# Replacements in a nanobody against arsenate reductase

The site on this bacterial arsenate reductase posed a mixed chemical problem. Its helices and loops set leucines and isoleucines among lysines, arginines and acidic residues, so a binder had to cover hydrocarbon while accommodating the charges next to it. The binder was a nanobody (VHH), numbered here sequentially along its chain, as is the target.

Target sequence: MSWKSEADTIKELSPKHILFLCVANSARSQMAEGIARKLAPKGTIISSAGSRPSKVNPHSVDVLQEIGIDISSHISKSVDSVDPQGVDIVITLCAEEVCPVFWGSAKLFHWGLPDPTSELDSFRAVRDELLKRLIYLFRK

Starting nanobody: DVQLQESGGGLVQAGGSLRLSCAASGSILDFYFMGWWRQAPGKEREFVARIDEDGDTKLADSVKGRFTISIDSAENTLALQMNRLKPEDTAVYYCFAILDELYWGQGTQVTVSS

Modelled complex:
Amino acid sequence: MSWKSEADTIKELSPKHILFLCVANSARSQMAEGIARKLAPKGTIISSAGSRPSKVNPHSVDVLQEIGIDISSHISKSVDSVDPQGVDIVITLCAEEVCPVFWGSAKLFHWGLPDPTSELDSFRAVRDELLKRLIYLFRK
Amino acid sequence: DVQLQESGGGLVQAGGSLRLSCAASGSILDFYFMGWWRQAPGKEREFVARIDEDGDTKLADSVKGRFTISIDSAENTLALQMNRLKPEDTAVYYCFAILDELYWGQGTQVTVSS
């Protein structure tokens, strides 16, 4: 099933809380959280977490700042710290790694994206793909 | 299919003003953001300003109080009014728009002499 088909399914569910997951919660899920908070309907809760949290990658901050989205106050946090009650949708962003398991009744979707390398352009590529997908998801 | 073309760049003395314009082609009817980047020689891209579909604006700290971003929806253009220019503002300025994805233009050179 394509990511567009999954996004259409998510739209029909009218979720109130979307959680983005990756391994470190430093790049992909942090960028997804920042973009989604800007694009999502008013009142939608957007969060992110990881199975092995670390630190928000400075490149994640830099590439979102290029389009005026500020995630400098974001914190990498464990999926275990997330209250599963109230989470409607989980989107995992791991491509080839083992993705974290999330307990609860949330519907699970897999948007595997490559983990960016140390190069800034690699982060820009992930940002641009996330923009494309999240714009599609949140457009009326 | 969206094409963006910047204009209005040039050489100006420190303390002067320039107005950049970004003309859009194609189906630029709805957008999430439009805005401006800049890139000076040897530096990474730097956010300058954005305006969203509701008219809310954000400016980089380095240009607050000096630059103003606006949209002329009738002309389908984005503008950047740049006042009290400093040599540090010297860069190529790029227009960007976020619609179904990110689009950006070819850039216009702004040079501020001391």

All structures and binding outcomes below were computed, and none was measured. Each mutant carried one replacement and was compared with the reference, meaning the best design up to that point.

## Aspartate 100 to asparagine

Binder Asp100, in CDR3, only grazed target Lys132 and Ile135. With asparagine there, the mutant was predicted to bind just like the reference, and the starting design was retained.

Asn100 brushed the same residues and also target Arg139. Asparagine keeps roughly the shape of aspartate without its charge, so the charge probably contributed little at this peripheral position.

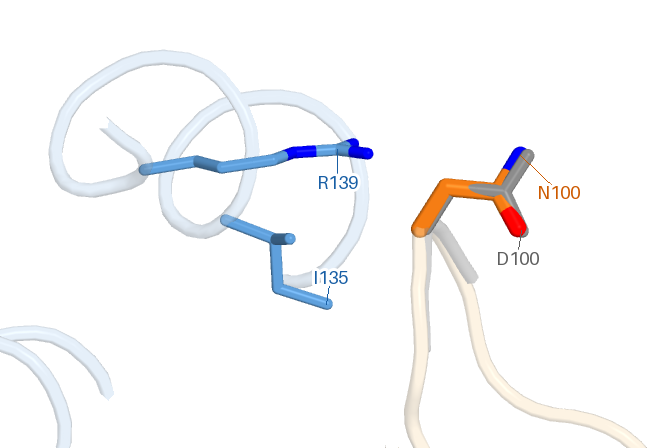
Aspartate 100 to asparagine near target Ile135 and Arg139, with the old side chain in gray, the new one in orange and target residues in blue. In every panel, a dashed line is a polar contact in that particular model; a bond that most other predictions lack is treated as absent in the text.

## Tyrosine 32 to leucine

Binder Tyr32, in CDR1, lay against target Leu39, Ile135 and Arg139. Given leucine instead, the nanobody bound more readily in the prediction, and this mutant became the reference.

Leu32 kept contact with Ile135 and Arg139 but no longer packed against Leu39. Meanwhile, binder Glu53 formed a salt bridge with Arg139. A compact aliphatic side chain may have covered Ile135 adequately while leaving the arginine room to pair with the glutamate.

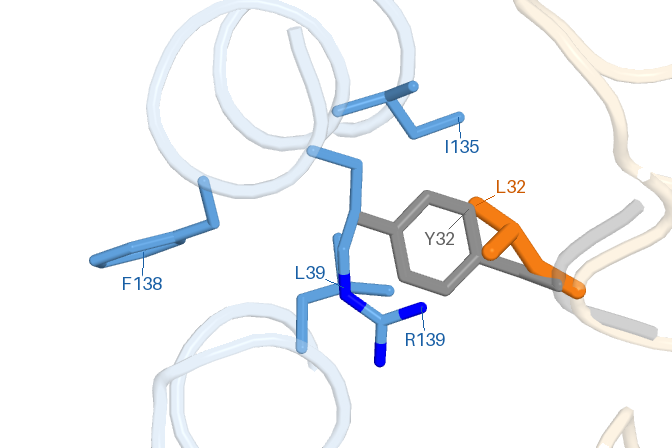
Tyrosine 32 to leucine, with target Leu39, Ile135, Phe138 and Arg139.

## Phenylalanine 33 to methionine

Binder Phe33, also in CDR1, rested on target Lys38 and Ile69. Methionine was expected to improve binding, and it was carried forward together with Leu32.

Met33 packed against Lys38 and gave up Ile69, so the gain was not explained by added contact. A flexible, unbranched side chain may simply have fitted along the lysine's hydrocarbon stem more comfortably than a rigid ring.

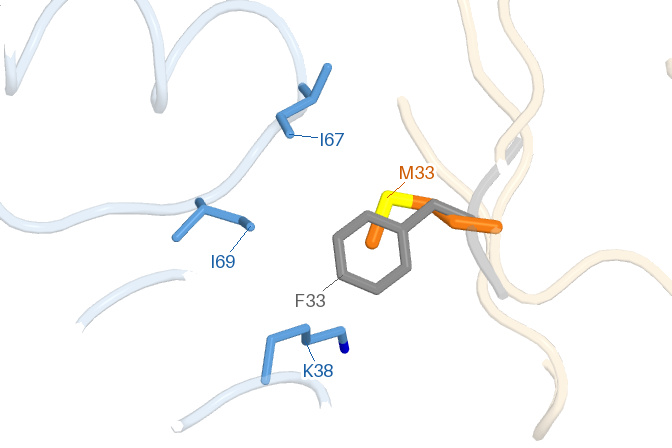
Phenylalanine 33 to methionine, with target Lys38, Ile67 and Ile69.

## Aspartate 100 to asparagine, with Leu32 and Met33

In the updated reference, binder Asp100 still made only glancing contact with target Lys132 and Ile135. With asparagine, predicted binding came out about equal to that of the reference, and the replacement was not kept.

Asn100 skimmed those residues and, this time, target Lys140. The same result on both backgrounds supported the view that the negative charge here was dispensable.

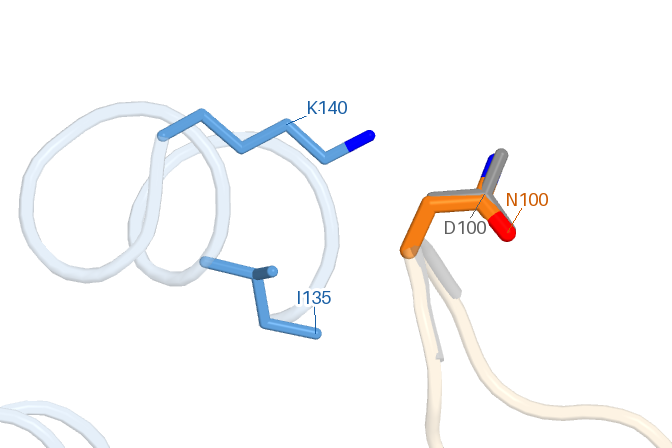
Aspartate 100 to asparagine, with target Ile135 and Lys140.

## Phenylalanine 96 to methionine

Binder Phe96, at the base of CDR3, sat against target Ile67. The effect of methionine was to reduce predicted binding, so the phenylalanine stayed.

Met96 scarcely reached Ile67. Binder Met33 and Ile98 picked up contact with that isoleucine, but packing was lost between binder Leu32 and target Arg139, Met33 and target Lys38, and binder Glu44 and target Leu120. The broad hydrophobic ring probably seated the nanobody on Ile67 in a way that a thinner chain could not.

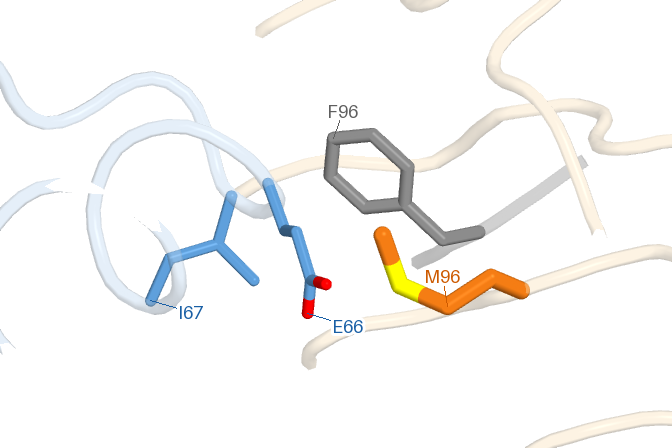
Phenylalanine 96 to methionine, with target Glu66 and Ile67.

## Leucine 99 to phenylalanine

Binder Leu99, in CDR3, had only a marginal contact with target Ile135. The computed change in binding with phenylalanine was a decrease, and the reference stood.

Phe99 was just as marginal against Ile135. Binder Ile98 gained packing on Ile135 and binder Leu102 on target Leu131, so the contacts did not account for the loss. The larger ring found no additional target surface of its own.

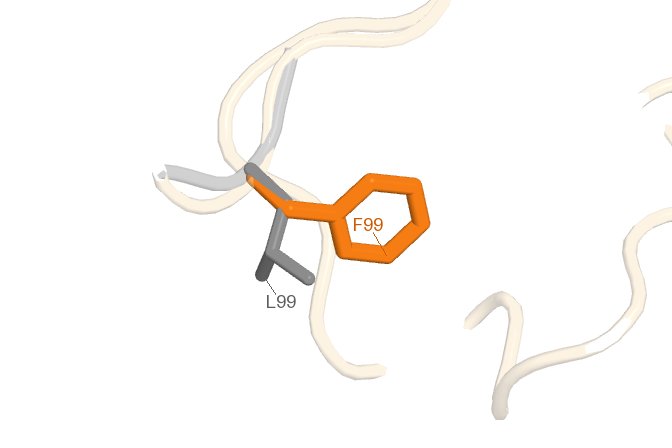
Leucine 99 to phenylalanine, with no target residue near enough to be drawn.

## Leucine 102 to glutamine

Binder Leu102, in CDR3, packed against target Ile67. The glutamine mutant was predicted to bind far more loosely than the reference and was set aside.

Its placement on the target was too uncertain for new contacts to be assigned. A polar amide is a poor partner for isoleucine, and the likely cause was the loss of a hydrophobic contact that helped hold the loop in place.

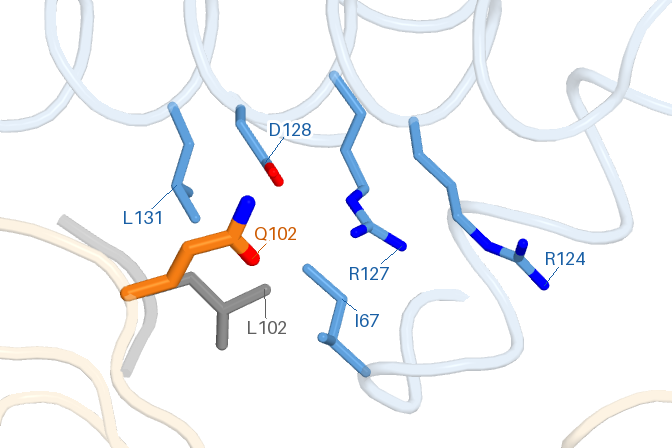
Leucine 102 to glutamine, laid onto the reference pose, with target Ile67, Arg124, Arg127, Asp128 and Leu131.

## Aspartate 100 to tyrosine

Binder Asp100 lay at the fringe of target Lys132 and Ile135. Carrying tyrosine there, the nanobody bound less readily in the model, so Asp100 remained.

Tyr100 touched Lys132, Ile135 and target Arg139 only lightly, while binder Ile98 traded its packing on target Leu131 for Ile135. Because asparagine had been tolerated, lost charge was an unlikely explanation. More plausibly, the bulky ring disturbed CDR3 without making a substantial contact in return.

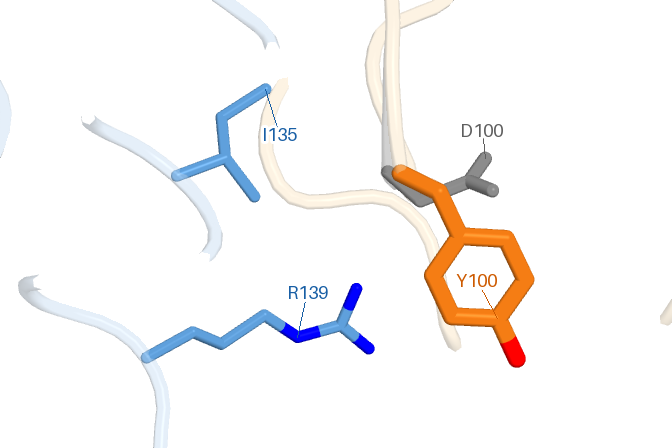
Aspartate 100 to tyrosine, with target Ile135 and Arg139.

## Leucine 102 to aspartate

This replacement put a carboxylate where binder Leu102 met target Ile67. It was expected to weaken binding greatly, and it was not adopted.

No reliable arrangement of the complex emerged. Although target Arg127 lay in the vicinity, so did the acidic Asp128, and burying a charge against an isoleucine is costly. As with glutamine, the missing hydrophobic side chain seemed the simplest explanation.

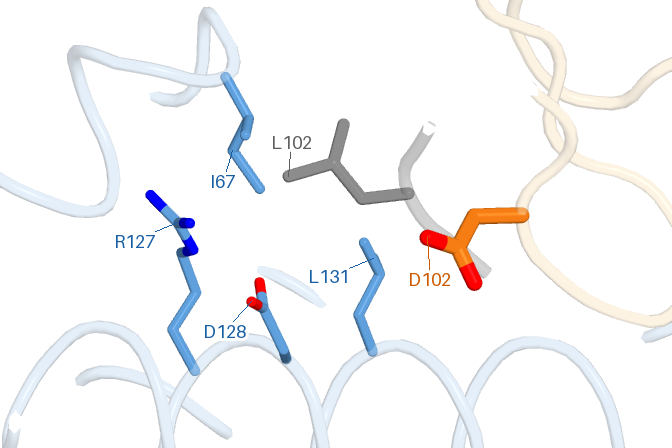
Leucine 102 to aspartate, with target Ile67, Arg127, Asp128 and Leu131.

## Phenylalanine 96 to arginine

In the reference, the ring of binder Phe96 covered target Ile67. With arginine, computed binding came out far weaker, and the reference was unchanged.

The mutant could not be docked with confidence, so any explanation was tentative. Arginine removed the ring, as methionine had, and also brought a positive charge to a hydrophobic spot near target Arg127. That could explain why it fared worse than methionine, despite the nearby target Glu66.

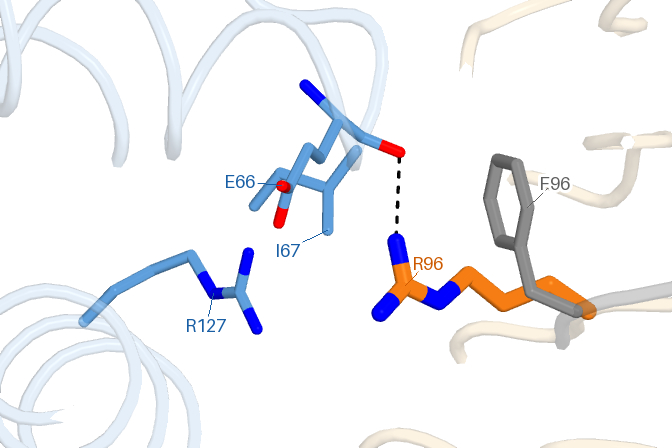
Phenylalanine 96 to arginine, with target Glu66, Ile67 and Arg127.

## Aspartate 52 to phenylalanine

Binder Asp52, in CDR2, formed a salt bridge with target Lys38. What phenylalanine did to predicted binding was to reduce it sharply, so the aspartate was kept.

Phe52 packed against Lys38 but could not pair with its charge. Binder Met33 lost its contact with that lysine and binder Leu32 its packing on target Arg139, although binder Ile98 gained target Ile135. Nonpolar contact was apparently no substitute for the ion pair, particularly with the positive binder Arg50 also close to Lys38.

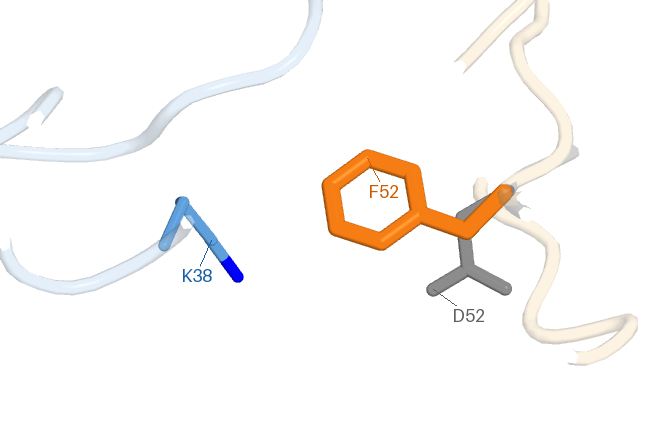
Aspartate 52 to phenylalanine, with target Lys38.

## Aspartate 56 to serine

Binder Asp56, in CDR2, had no persistent contact with the target. The computed change in binding with serine was an increase, and this mutant became the reference, with Ser56 joining Leu32 and Met33.

Ser56 made no lasting contact either. However, binder Arg50 gained a hydrogen bond to the backbone of target Ile67, and binder Leu102 took over from binder Ile98 against target Leu131. The benefit therefore looked indirect. Removing a negative charge from CDR2 may have freed Arg50 to engage the target more fully.

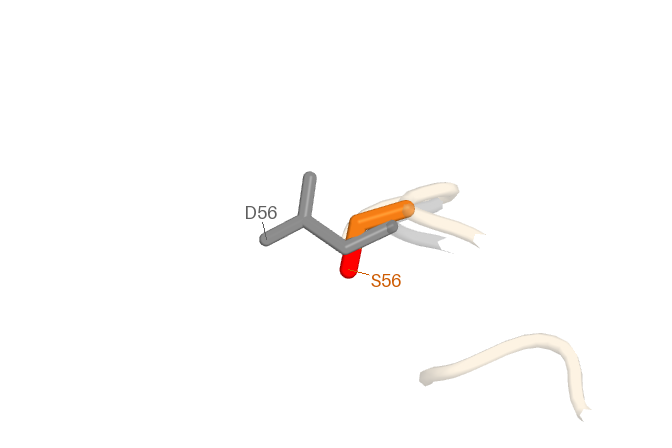
Aspartate 56 to serine, with no target residue within drawing range.

## Aspartate 52 to glutamine

Binder Asp52 was still paired with the charge of target Lys38. The glutamine mutant was predicted to bind much more loosely than the reference and was not carried forward.

Gln52 offered Lys38 a hydrogen bond in place of the salt bridge. Binder Arg50 lost its hydrogen bonds to the backbone of target Ile67 and Gly68, and binder Leu32 lost its packing on target Arg139. Since both a nonpolar and a neutral polar side chain had fared badly, the negative charge itself probably mattered here.

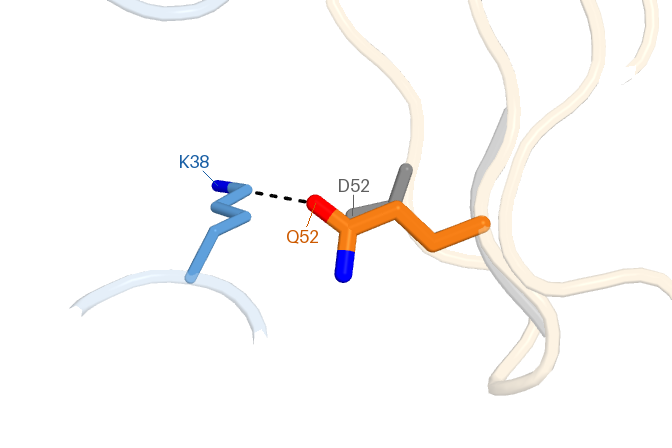
Aspartate 52 to glutamine, with target Lys38.

## Arginine 50 to glutamine

Binder Arg50, in CDR2, hydrogen-bonded to the backbone of target Ile67 and Gly68 while sitting close to the like charge of target Lys38. With glutamine in its place, the nanobody was modelled as binding far less readily, and Arg50 stayed.

Gln50 made only faint contact with those residues. Binder Phe47, Lys58 and Leu102 lost their packing on target Glu66, Gly68 and Leu131, respectively. In exchange, binder Arg45 formed a salt bridge with Glu66, and binder Ile98 packed against Ile67 and Leu131. The long arginine's hold on the backbone appeared to be worth more than these gains and any relief from charge repulsion.

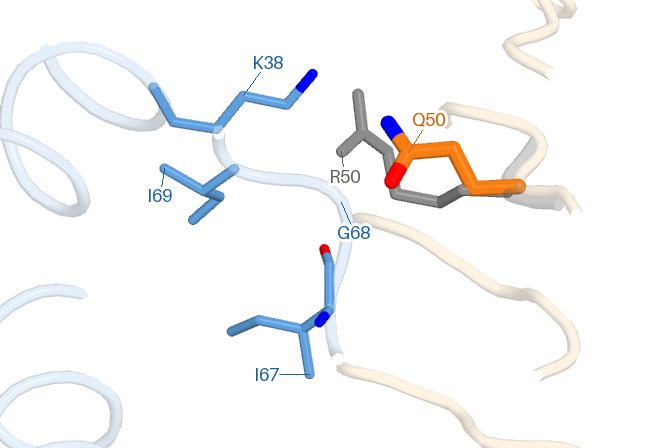
Arginine 50 to glutamine, with target Lys38, Ile67, Gly68 and Ile69.

## Leucine 102 to asparagine

Binder Leu102 now lay against both Ile67 and Leu131 of the target. Asparagine was expected to weaken binding severely, and the leucine was retained.

Once again, the prediction gave no trustworthy pose. Asparagine resembles leucine in size and branching but is polar. Taken with glutamine and aspartate, it suggested that this position depended on hydrophobic character and that shape alone was insufficient.

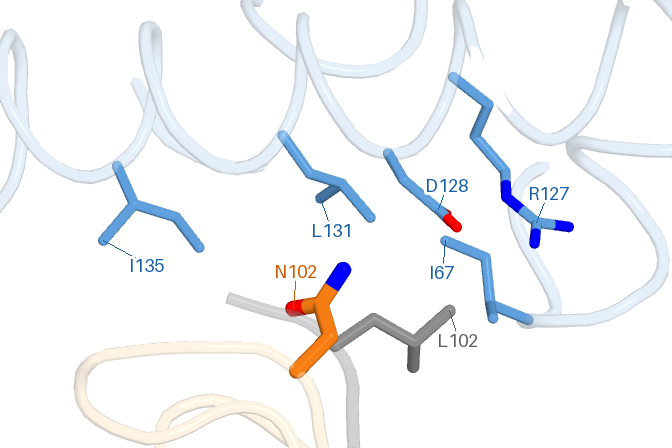
Leucine 102 to asparagine, laid onto the reference pose, with target Ile67, Arg127, Asp128, Leu131 and Ile135.

## Leucine 32 to isoleucine

Binder Leu32 rested on target Ile135 and Arg139. With isoleucine, predicted binding came out about level with the reference, which kept Leu32.

Ile32 held those contacts and also reached target Leu39, while binder Ile98 gained packing on target Ile67. Tyrosine had touched Leu39 too, so that contact seemed to confer little. A medium-sized aliphatic side chain apparently suited the position with either branching pattern.

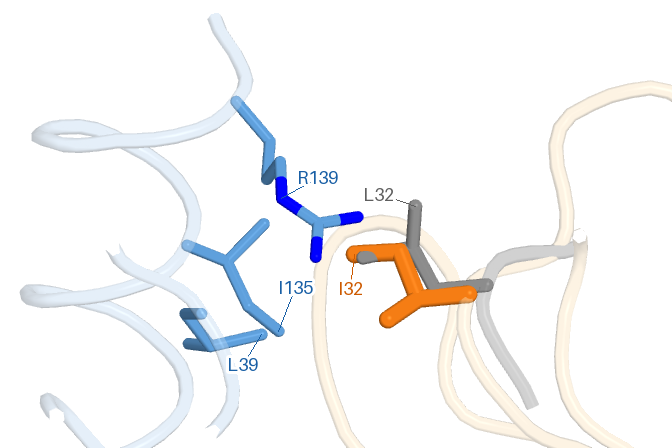
Leucine 32 to isoleucine, with target Leu39, Ile135 and Arg139.

## The resulting design

The best design overall combined tyrosine 32 to leucine, phenylalanine 33 to methionine and aspartate 56 to serine. It was predicted to bind far better than the starting nanobody, and its interface was modelled with confidence.

Final nanobody: DVQLQESGGGLVQAGGSLRLSCAASGSILDFLMMGWWRQAPGKEREFVARIDEDGSTKLADSVKGRFTISIDSAENTLALQMNRLKPEDTAVYYCFAILDELYWGQGTQVTVSS

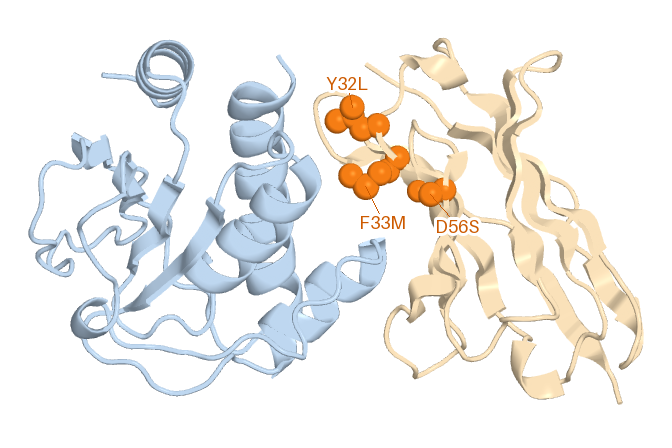
The whole final complex, with the target in pale blue, the binder in pale orange and the side chains that differ from the start as orange spheres.

## What this target wants from a binder

The predictions favored hydrophobic cover for target Ile67 and Leu131, supplied by an aromatic ring at binder position 96 and leucine at 102. Beside this patch, they favored arginine at binder position 50 to hydrogen-bond with the backbone of target Ile67 and Gly68, and aspartate at 52 to pair with target Lys38.

In CDR1, the favored side chains were leucine or isoleucine at 32, against target Ile135 and Arg139, and methionine at 33, along target Lys38. Serine was preferred to aspartate at 56, outside the direct interface. The final model also had salt bridges from binder Glu53 to target Arg139 and binder Glu101 to target Lys132, plus packing by binder Glu44, Arg45, Phe47 and Lys58, but none of these positions was varied.

The predictions weighed most heavily against polar or charged side chains at binder positions 96 and 102, loss of the charge at 52, and exchange of Arg50 for a shorter, neutral residue. They also disfavored a thinner side chain at 96 and aromatic bulk at 99 or 100, where the rings scarcely reached the target.